# Reading the interface of a minibinder against a response regulator

The target is a response regulator receiver domain-containing protein from Burkholderiaceae, and the starting design is a 63-residue minibinder.

Target sequence: MAQTKQILLVDDQADAIDALAMLLELDGHGVRTAYSGADALAVVETFIPDVALIDVSMPDMSGMHLVQLLRSNPALANTRLIALTGYAGDADKKKAAEAGFDAHVTKPVSMDQLTRLVAEAGGDRPAT

Starting design: PSPRERRRARLIEEIREDLQDLIVALDILDGLAPNETPAQRAERERIRRELRIRAARGRRRLA

Folding the sequences together gives this model.
Amino acid sequence: MAQTKQILLVDDQADAIDALAMLLELDGHGVRTAYSGADALAVVETFIPDVALIDVSMPDMSGMHLVQLLRSNPALANTRLIALTGYAGDADKKKAAEAGFDAHVTKPVSMDQLTRLVAEAGGDRPAT
Amino acid sequence: PSPRERRRARLIEEIREDLQDLIVALDILDGLAPNETPAQRAERERIRRELRIRAARGRRRLA
């Protein structure tokens, strides 16, 4: 296991996202879950993640709206924001980039892909 | 690694595989939401319940 990261998972499917959180905790990471955009905004008041994985298709506040709010928060300036989408399409990818996500991942997310995404978060900060 | 460390690693992998399959199944069923049949909805609810049980059991086995 390379380096412990602080991870935020945002998805309205609580059972699936809680299980994914457990798998990431088994890898040694610190993990918080949020089940809506409002929950995620509350979590980041006291938890500053290295990476946030955000489902874009949530019913109340979309992940597209959430990412704009998170980007406006200077405490999260160094947080990598990754969109989780259903089946991939060029329109969804373009919308995610325009909303402010750093990357886009198609569900279902493999653990190999997650491991790479998490390992890359917070590691490449220029000294100047 | 010790025999105990190898046994624990195998347990973690078993838990990971059991949970991953159910997570993938839920992602697929969620993608069908506008056209979900009553049978598919019942299966999704069954999988959610099973996932909660397995996750809780996995946590206890590793504590």

All structures and binding effects here are computed rather than measured, and may be mistaken.

The binder lays two helices against a largely helical surface. Helix 1 covers target A19, L23 and L26, forms a salt bridge with target D27, and reaches the target loop residues Q13, K107 and P108. Helix 2 runs alongside, from target D15 to L26.

Each mutant is made from and compared with the reference, the best design so far. Residues belong to the binder unless labelled as the target's.

## 1. V24T and L26F

V24 rests on target P108, while L26 only grazes target A16. Computationally, the binder carrying both substitutions binds more favorably than the reference, and both are kept.

F26 lies against target D15 and A16, whereas T24 makes only slight contact with target P108. The larger ring may supply the gain, though neither substitution is tested alone here.

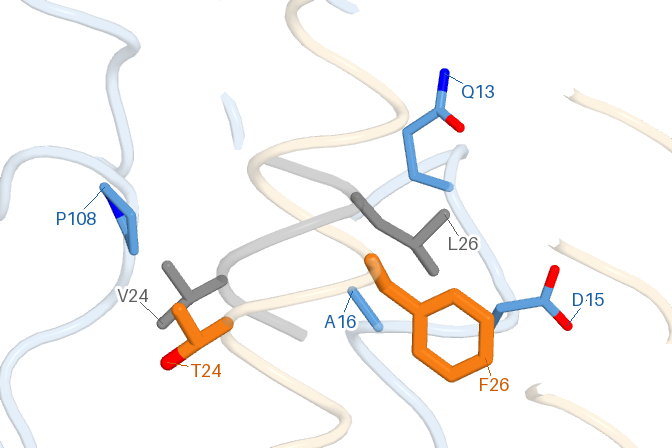
L26F and V24T beside target Q13, D15, A16 and P108, with old side chains gray, new ones orange and target residues blue. In every panel, a dashed line is a polar contact in that particular model; the text goes by what most predictions agree on, which may be fewer bonds.

## 2. D27M

D27 lies against target K107 and P108 and hydrogen-bonds to the backbone of target V109. Against the reference, D27M wins on predicted affinity by a wide margin and is carried forward.

M27 contacts all three loop residues, and I28 now meets target P108. A flexible, nonpolar side chain may fit this loop more snugly in this background.

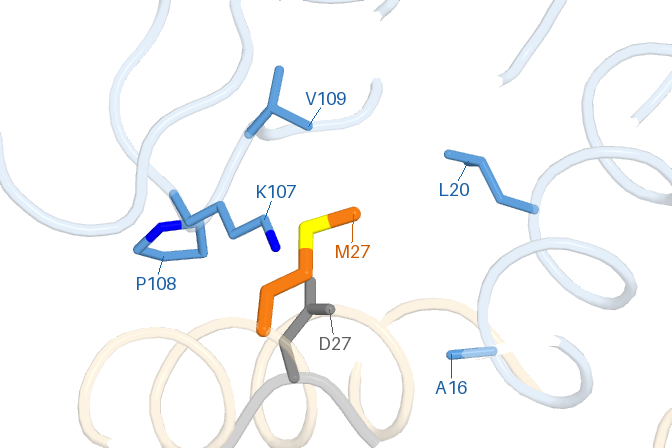
D27M beside target A16, L20, K107, P108 and V109.

## 3. I12V, F26Y and R48E

I12 touches target L26, F26 touches target Q13 and A16, and R48 forms a salt bridge with target D15. Bearing these substitutions, the binder is predicted to bind far less strongly, so the reference stands.

No reliable binding geometry emerges. Repulsion between E48 and target D15 is plausible, but the three effects cannot be separated.

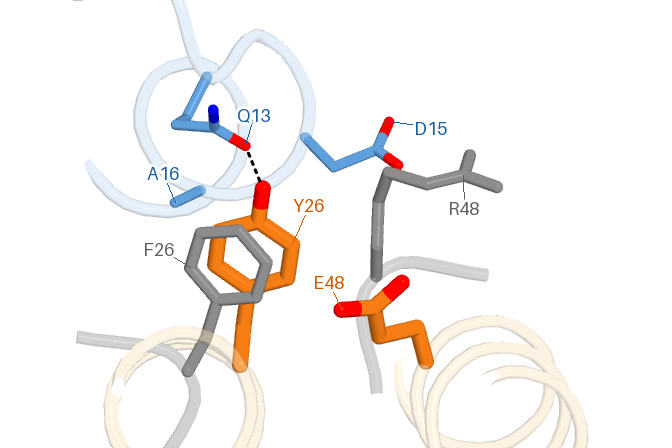
F26Y and R48E beside target Q13, D15 and A16.

## 4. Q20Y and Q40E

Q20 contacts target M111, while Q40, in helix 2, has no lasting target contact. The model indicates impaired binding, and the pair is dropped.

Y20 still meets target M111, and E40 stays out of the interface. Some neighboring contacts shift without clearly explaining the loss.

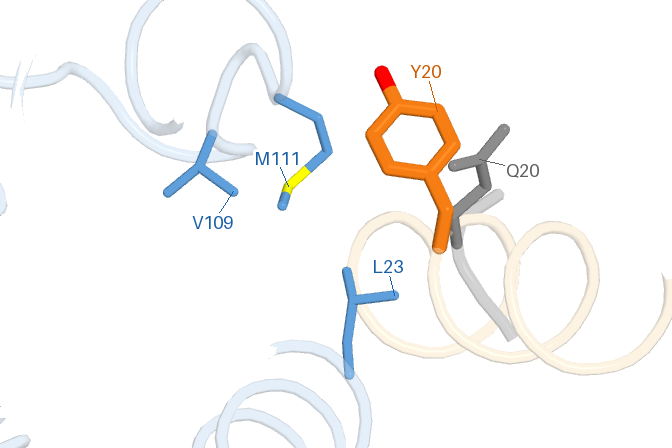
Q20Y beside target L23, V109 and M111.

## 5. D30G

D30 forms a salt bridge with target K107 but also sits near the like charges of target D11 and D55. If D30G is tested, it is expected to come out far behind the reference, so D30 stays.

G30 merely brushes target Q13. Losing the bridge, along with glycine's tendency to loosen helices, probably outweighs any relief from repulsion.

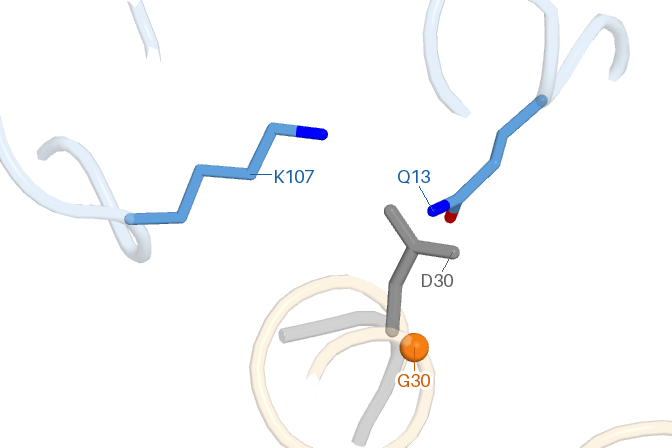
D30G beside target Q13 and K107.

## 6. L19K, I23A and A55S

L19 touches target L23, I23 covers target A19, L20 and L23, and A55 meets target A19. Once these substitutions are introduced, predicted binding becomes much weaker, and none is kept.

The binder cannot be placed with confidence. Adding charge and removing bulk likely spoils this hydrophobic patch, although no single substitution can be blamed.

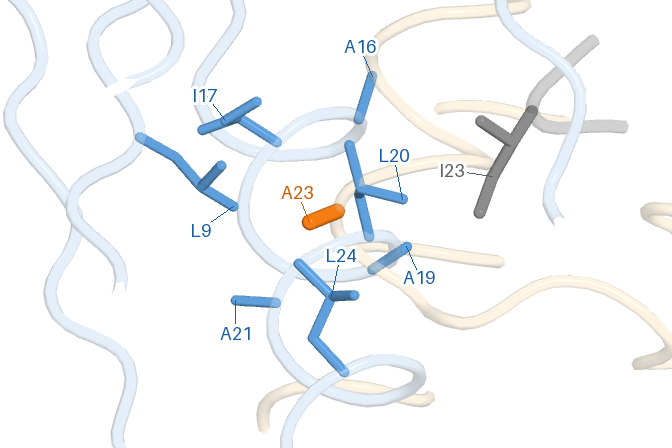
I23A, overlaid on the reference pose, with target residues including A16, A19 and L20.

## 7. A55T

A55 faces target A19 from helix 2. Computationally, the binder carrying A55T compares favorably with the reference and replaces it.

T55 keeps that contact and adds target M22, suggesting that a modestly larger side chain fills spare room. Elsewhere, D30 is no longer close to target D11 and D55, which may also help.

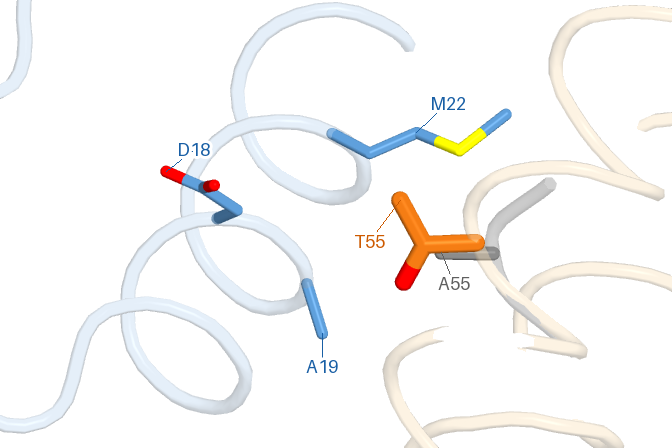
A55T beside target D18, A19 and M22.

## 8. D21S, M27D and I47V

M27 touches target P108 and V109, while D21 and I47 make no consistent target contact. This mutant wins on predicted affinity and becomes the reference.

The restored D27 meets target K107 and P108, and S21 and V47 remain outside the interface. Since methionine was strongly favored earlier, the other substitutions may compensate indirectly, perhaps by removing a negative charge from the binder. The contacts do not settle this.

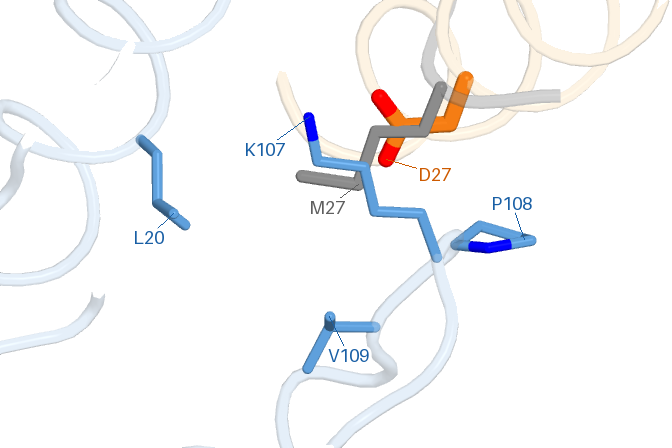
M27D beside target L20, K107, P108 and V109.

## 9. F26Y

F26 lies against target Q13 and A16. Bearing F26Y, the binder is predicted to bind with about the same strength, and F26 stays.

Y26 preserves both contacts and hydrogen-bonds to target Q13, while R48 loses its hydrogen bond to that residue. The exchange may simply cancel out.

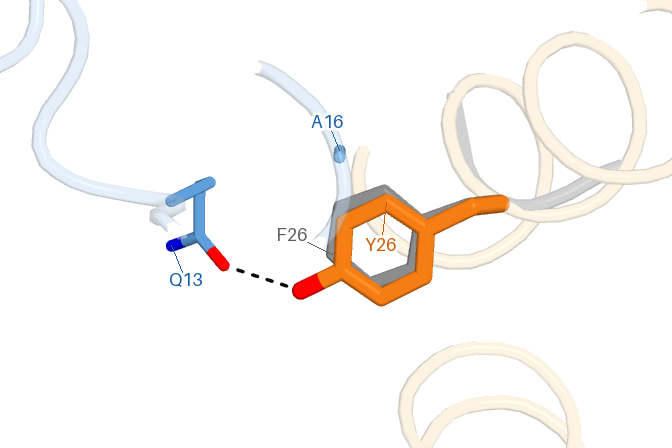
F26Y beside target Q13 and A16.

## 10. I23V, L51K and L62E

I23 covers target A19 and L20, L51 meets target D15 and A16, and L62 skims target M22 and L26. The model indicates severely impaired binding, so the reference is unchanged.

No dependable pose is found. Each substitution shrinks a nonpolar side chain or replaces it with a charged one, so any could contribute.

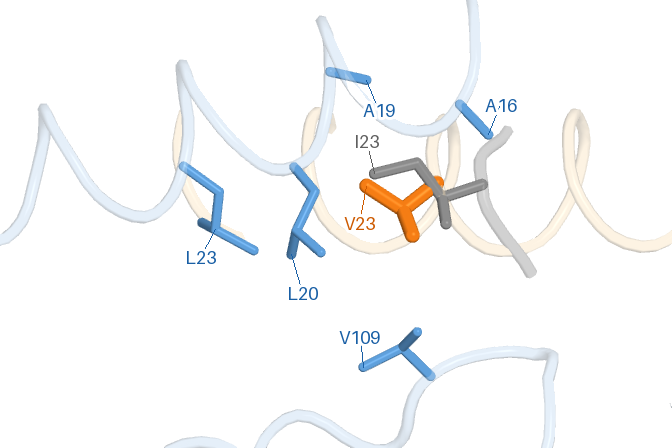
I23V beside target A16, A19, L20, L23 and V109.

## 11. T24V

T24 rests on target P108. If tested, T24V is expected to come out level with the reference, which keeps T24.

The similarly shaped valine makes the same contact, so the hydroxyl seems unimportant. This points to L26F as the likelier source of the first mutant's gain.

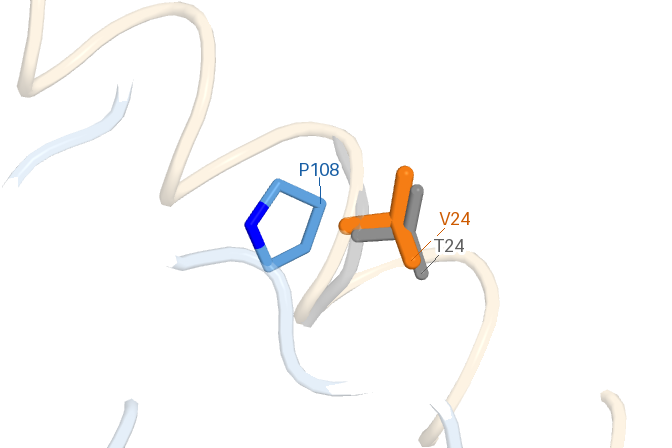
T24V beside target P108.

## 12. D27E

D27 contacts target K107 and P108. Once D27E is introduced, predicted binding is neither appreciably tighter nor weaker, and D27 remains.

E27 retains both contacts and hydrogen-bonds to the backbone of target V109. The cost of ordering a longer side chain may offset that bond.

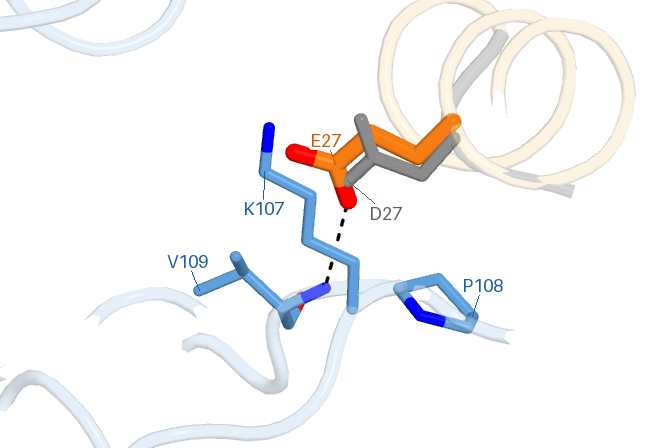
D27E beside target K107, P108 and V109.

## 13. T24V, D27E and G58A

T24 and D27 sit against the target loop around P108, and G58 scarcely reaches target M22. Computationally, this mutant binds comparably to the reference and is not adopted.

V24 and E27 repeat the contacts they make singly, while A58 settles against target M22 and I15 loses touch with it. Packing appears to be redistributed rather than improved.

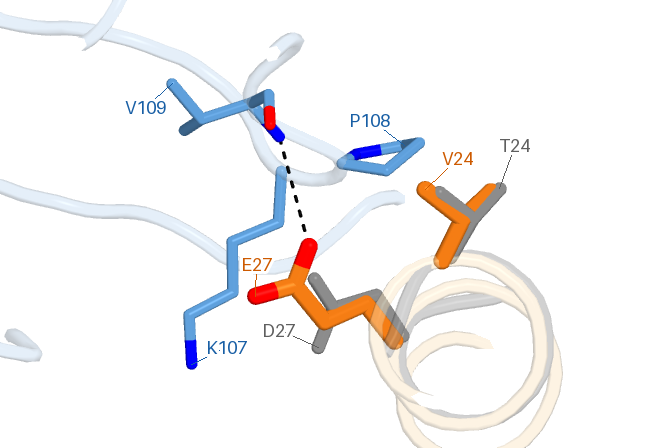
D27E and T24V beside target K107, P108 and V109.

## 14. R59I

R59 lies along target M22 and forms a salt bridge with target E25. Against the reference, R59I loses heavily on predicted affinity and is discarded.

I59 still touches target M22 but cannot pair with the glutamate, which suggests that the charge is what matters here.

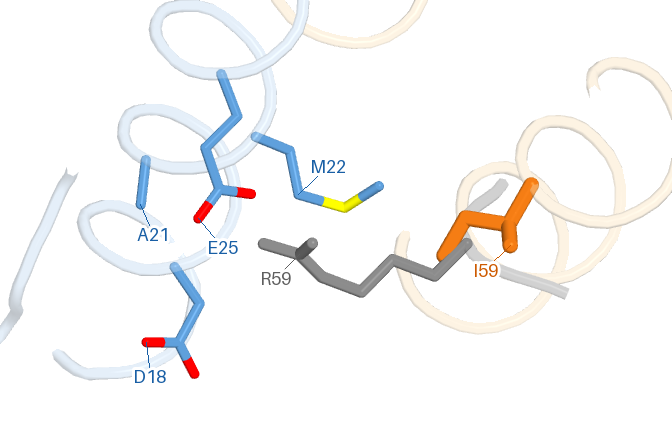
R59I beside target D18, A21, M22 and E25.

## 15. I28M

I28 contacts target P108. Bearing I28M, the binder has essentially unchanged predicted strength, so I28 stays.

M28 additionally reaches target Y87, but this loop contact apparently adds little.

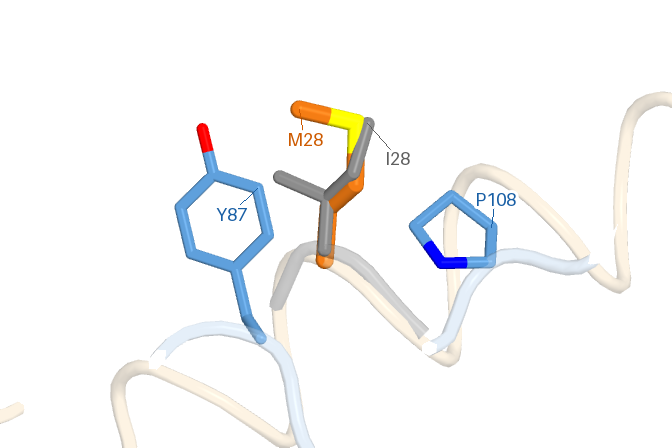
I28M beside target Y87 and P108.

## 16. L62E

L62, near the end of helix 2, only lightly touches target M22 and L26. The model indicates greatly impaired binding for L62E, and leucine is retained.

The mutant has no trustworthy pose. A carboxylate may be poorly tolerated beside these nonpolar residues on an acidic target helix. This substitution alone could account for mutant 10, leaving the effects of I23V and L51K unresolved.

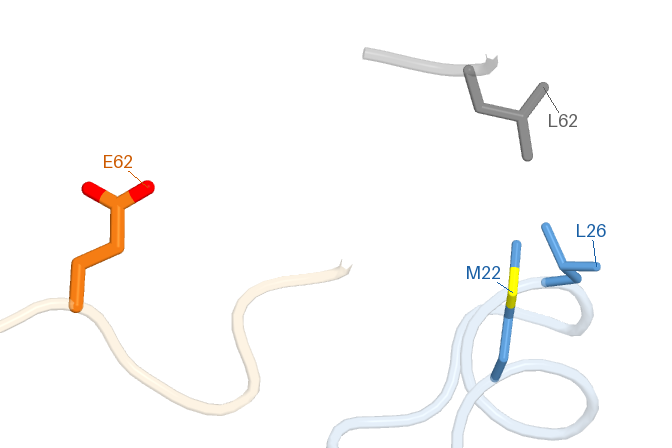
L62E, overlaid on the reference pose, beside target M22 and L26.

## 17. R16W, G31M and T55M

R16 touches target L23 and forms a salt bridge with target D27. G31 grazes target Y87, and T55 meets target M22. If tested, this mutant is expected to fall far behind the reference, so it is set aside.

W16 contacts target L20, L23, M111 and L114, M55 spreads over target D15, D18, A19 and M22, and M31 brushes target G86. The lost salt bridge or crowding may outweigh this broader contact, but no cause is isolated.

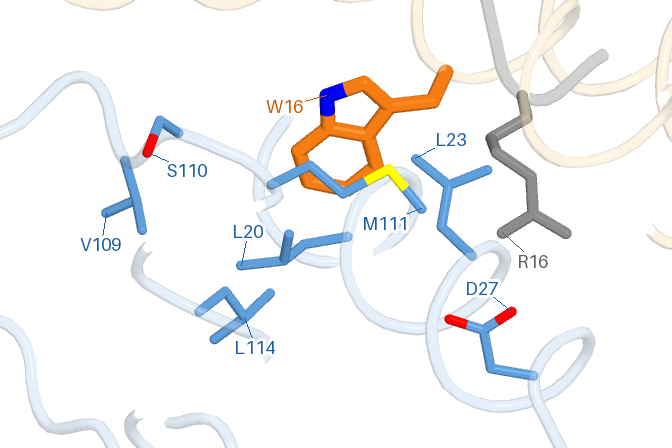
R16W beside target L20, L23, D27, M111 and L114.

## The final design and what the target favors

Mutant 8 is the overall best, with far better predicted binding than the start. It carries D21S, V24T, L26F, I47V and A55T, with position 27 back at aspartate.

Final design: PSPRERRRARLIEEIREDLQSLITAFDILDGLAPNETPAQRAERERVRRELRIRTARGRRRLA

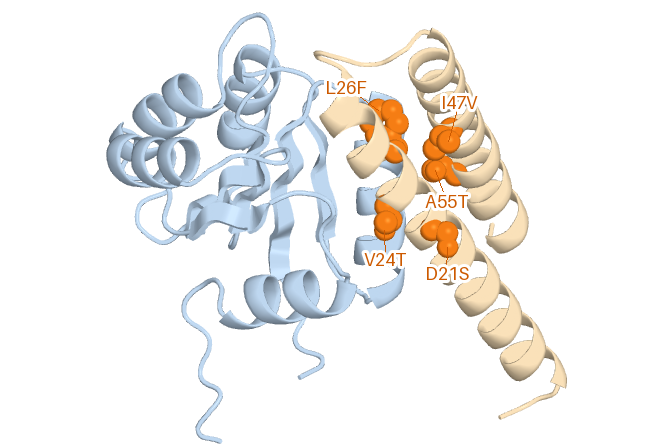
The final complex, with the target pale blue, the binder pale orange and side chains that differ from the start as orange spheres.

The predictions favor a nonpolar center, with I12, I15, L19 and I23 covering target A19, L20, M22, L23 and L26, and L51 beside target A16. They also favor an aromatic ring at position 26 against target Q13 and A16, and threonine over alanine at 55 beside target M22.

Around this center, R16, R52 and R59 pair with target D27, D15 and E25 respectively, and R48 hydrogen-bonds to target Q13. Of these arginines, only R59 is tested alone. The positions facing target P108 are more permissive, accepting valine or threonine at 24, isoleucine or methionine at 28, and either acidic residue at 27, where methionine also does well in an earlier background.

The predictions argue against glycine at 30, losing the charge at 59 and glutamate at 62. With less certainty, because the substitutions come in groups, they also disfavor shrinking or charging the nonpolar center, reversing the charge at 48, and adding bulk at 16, 20, 31 or 55 beyond what the final design carries.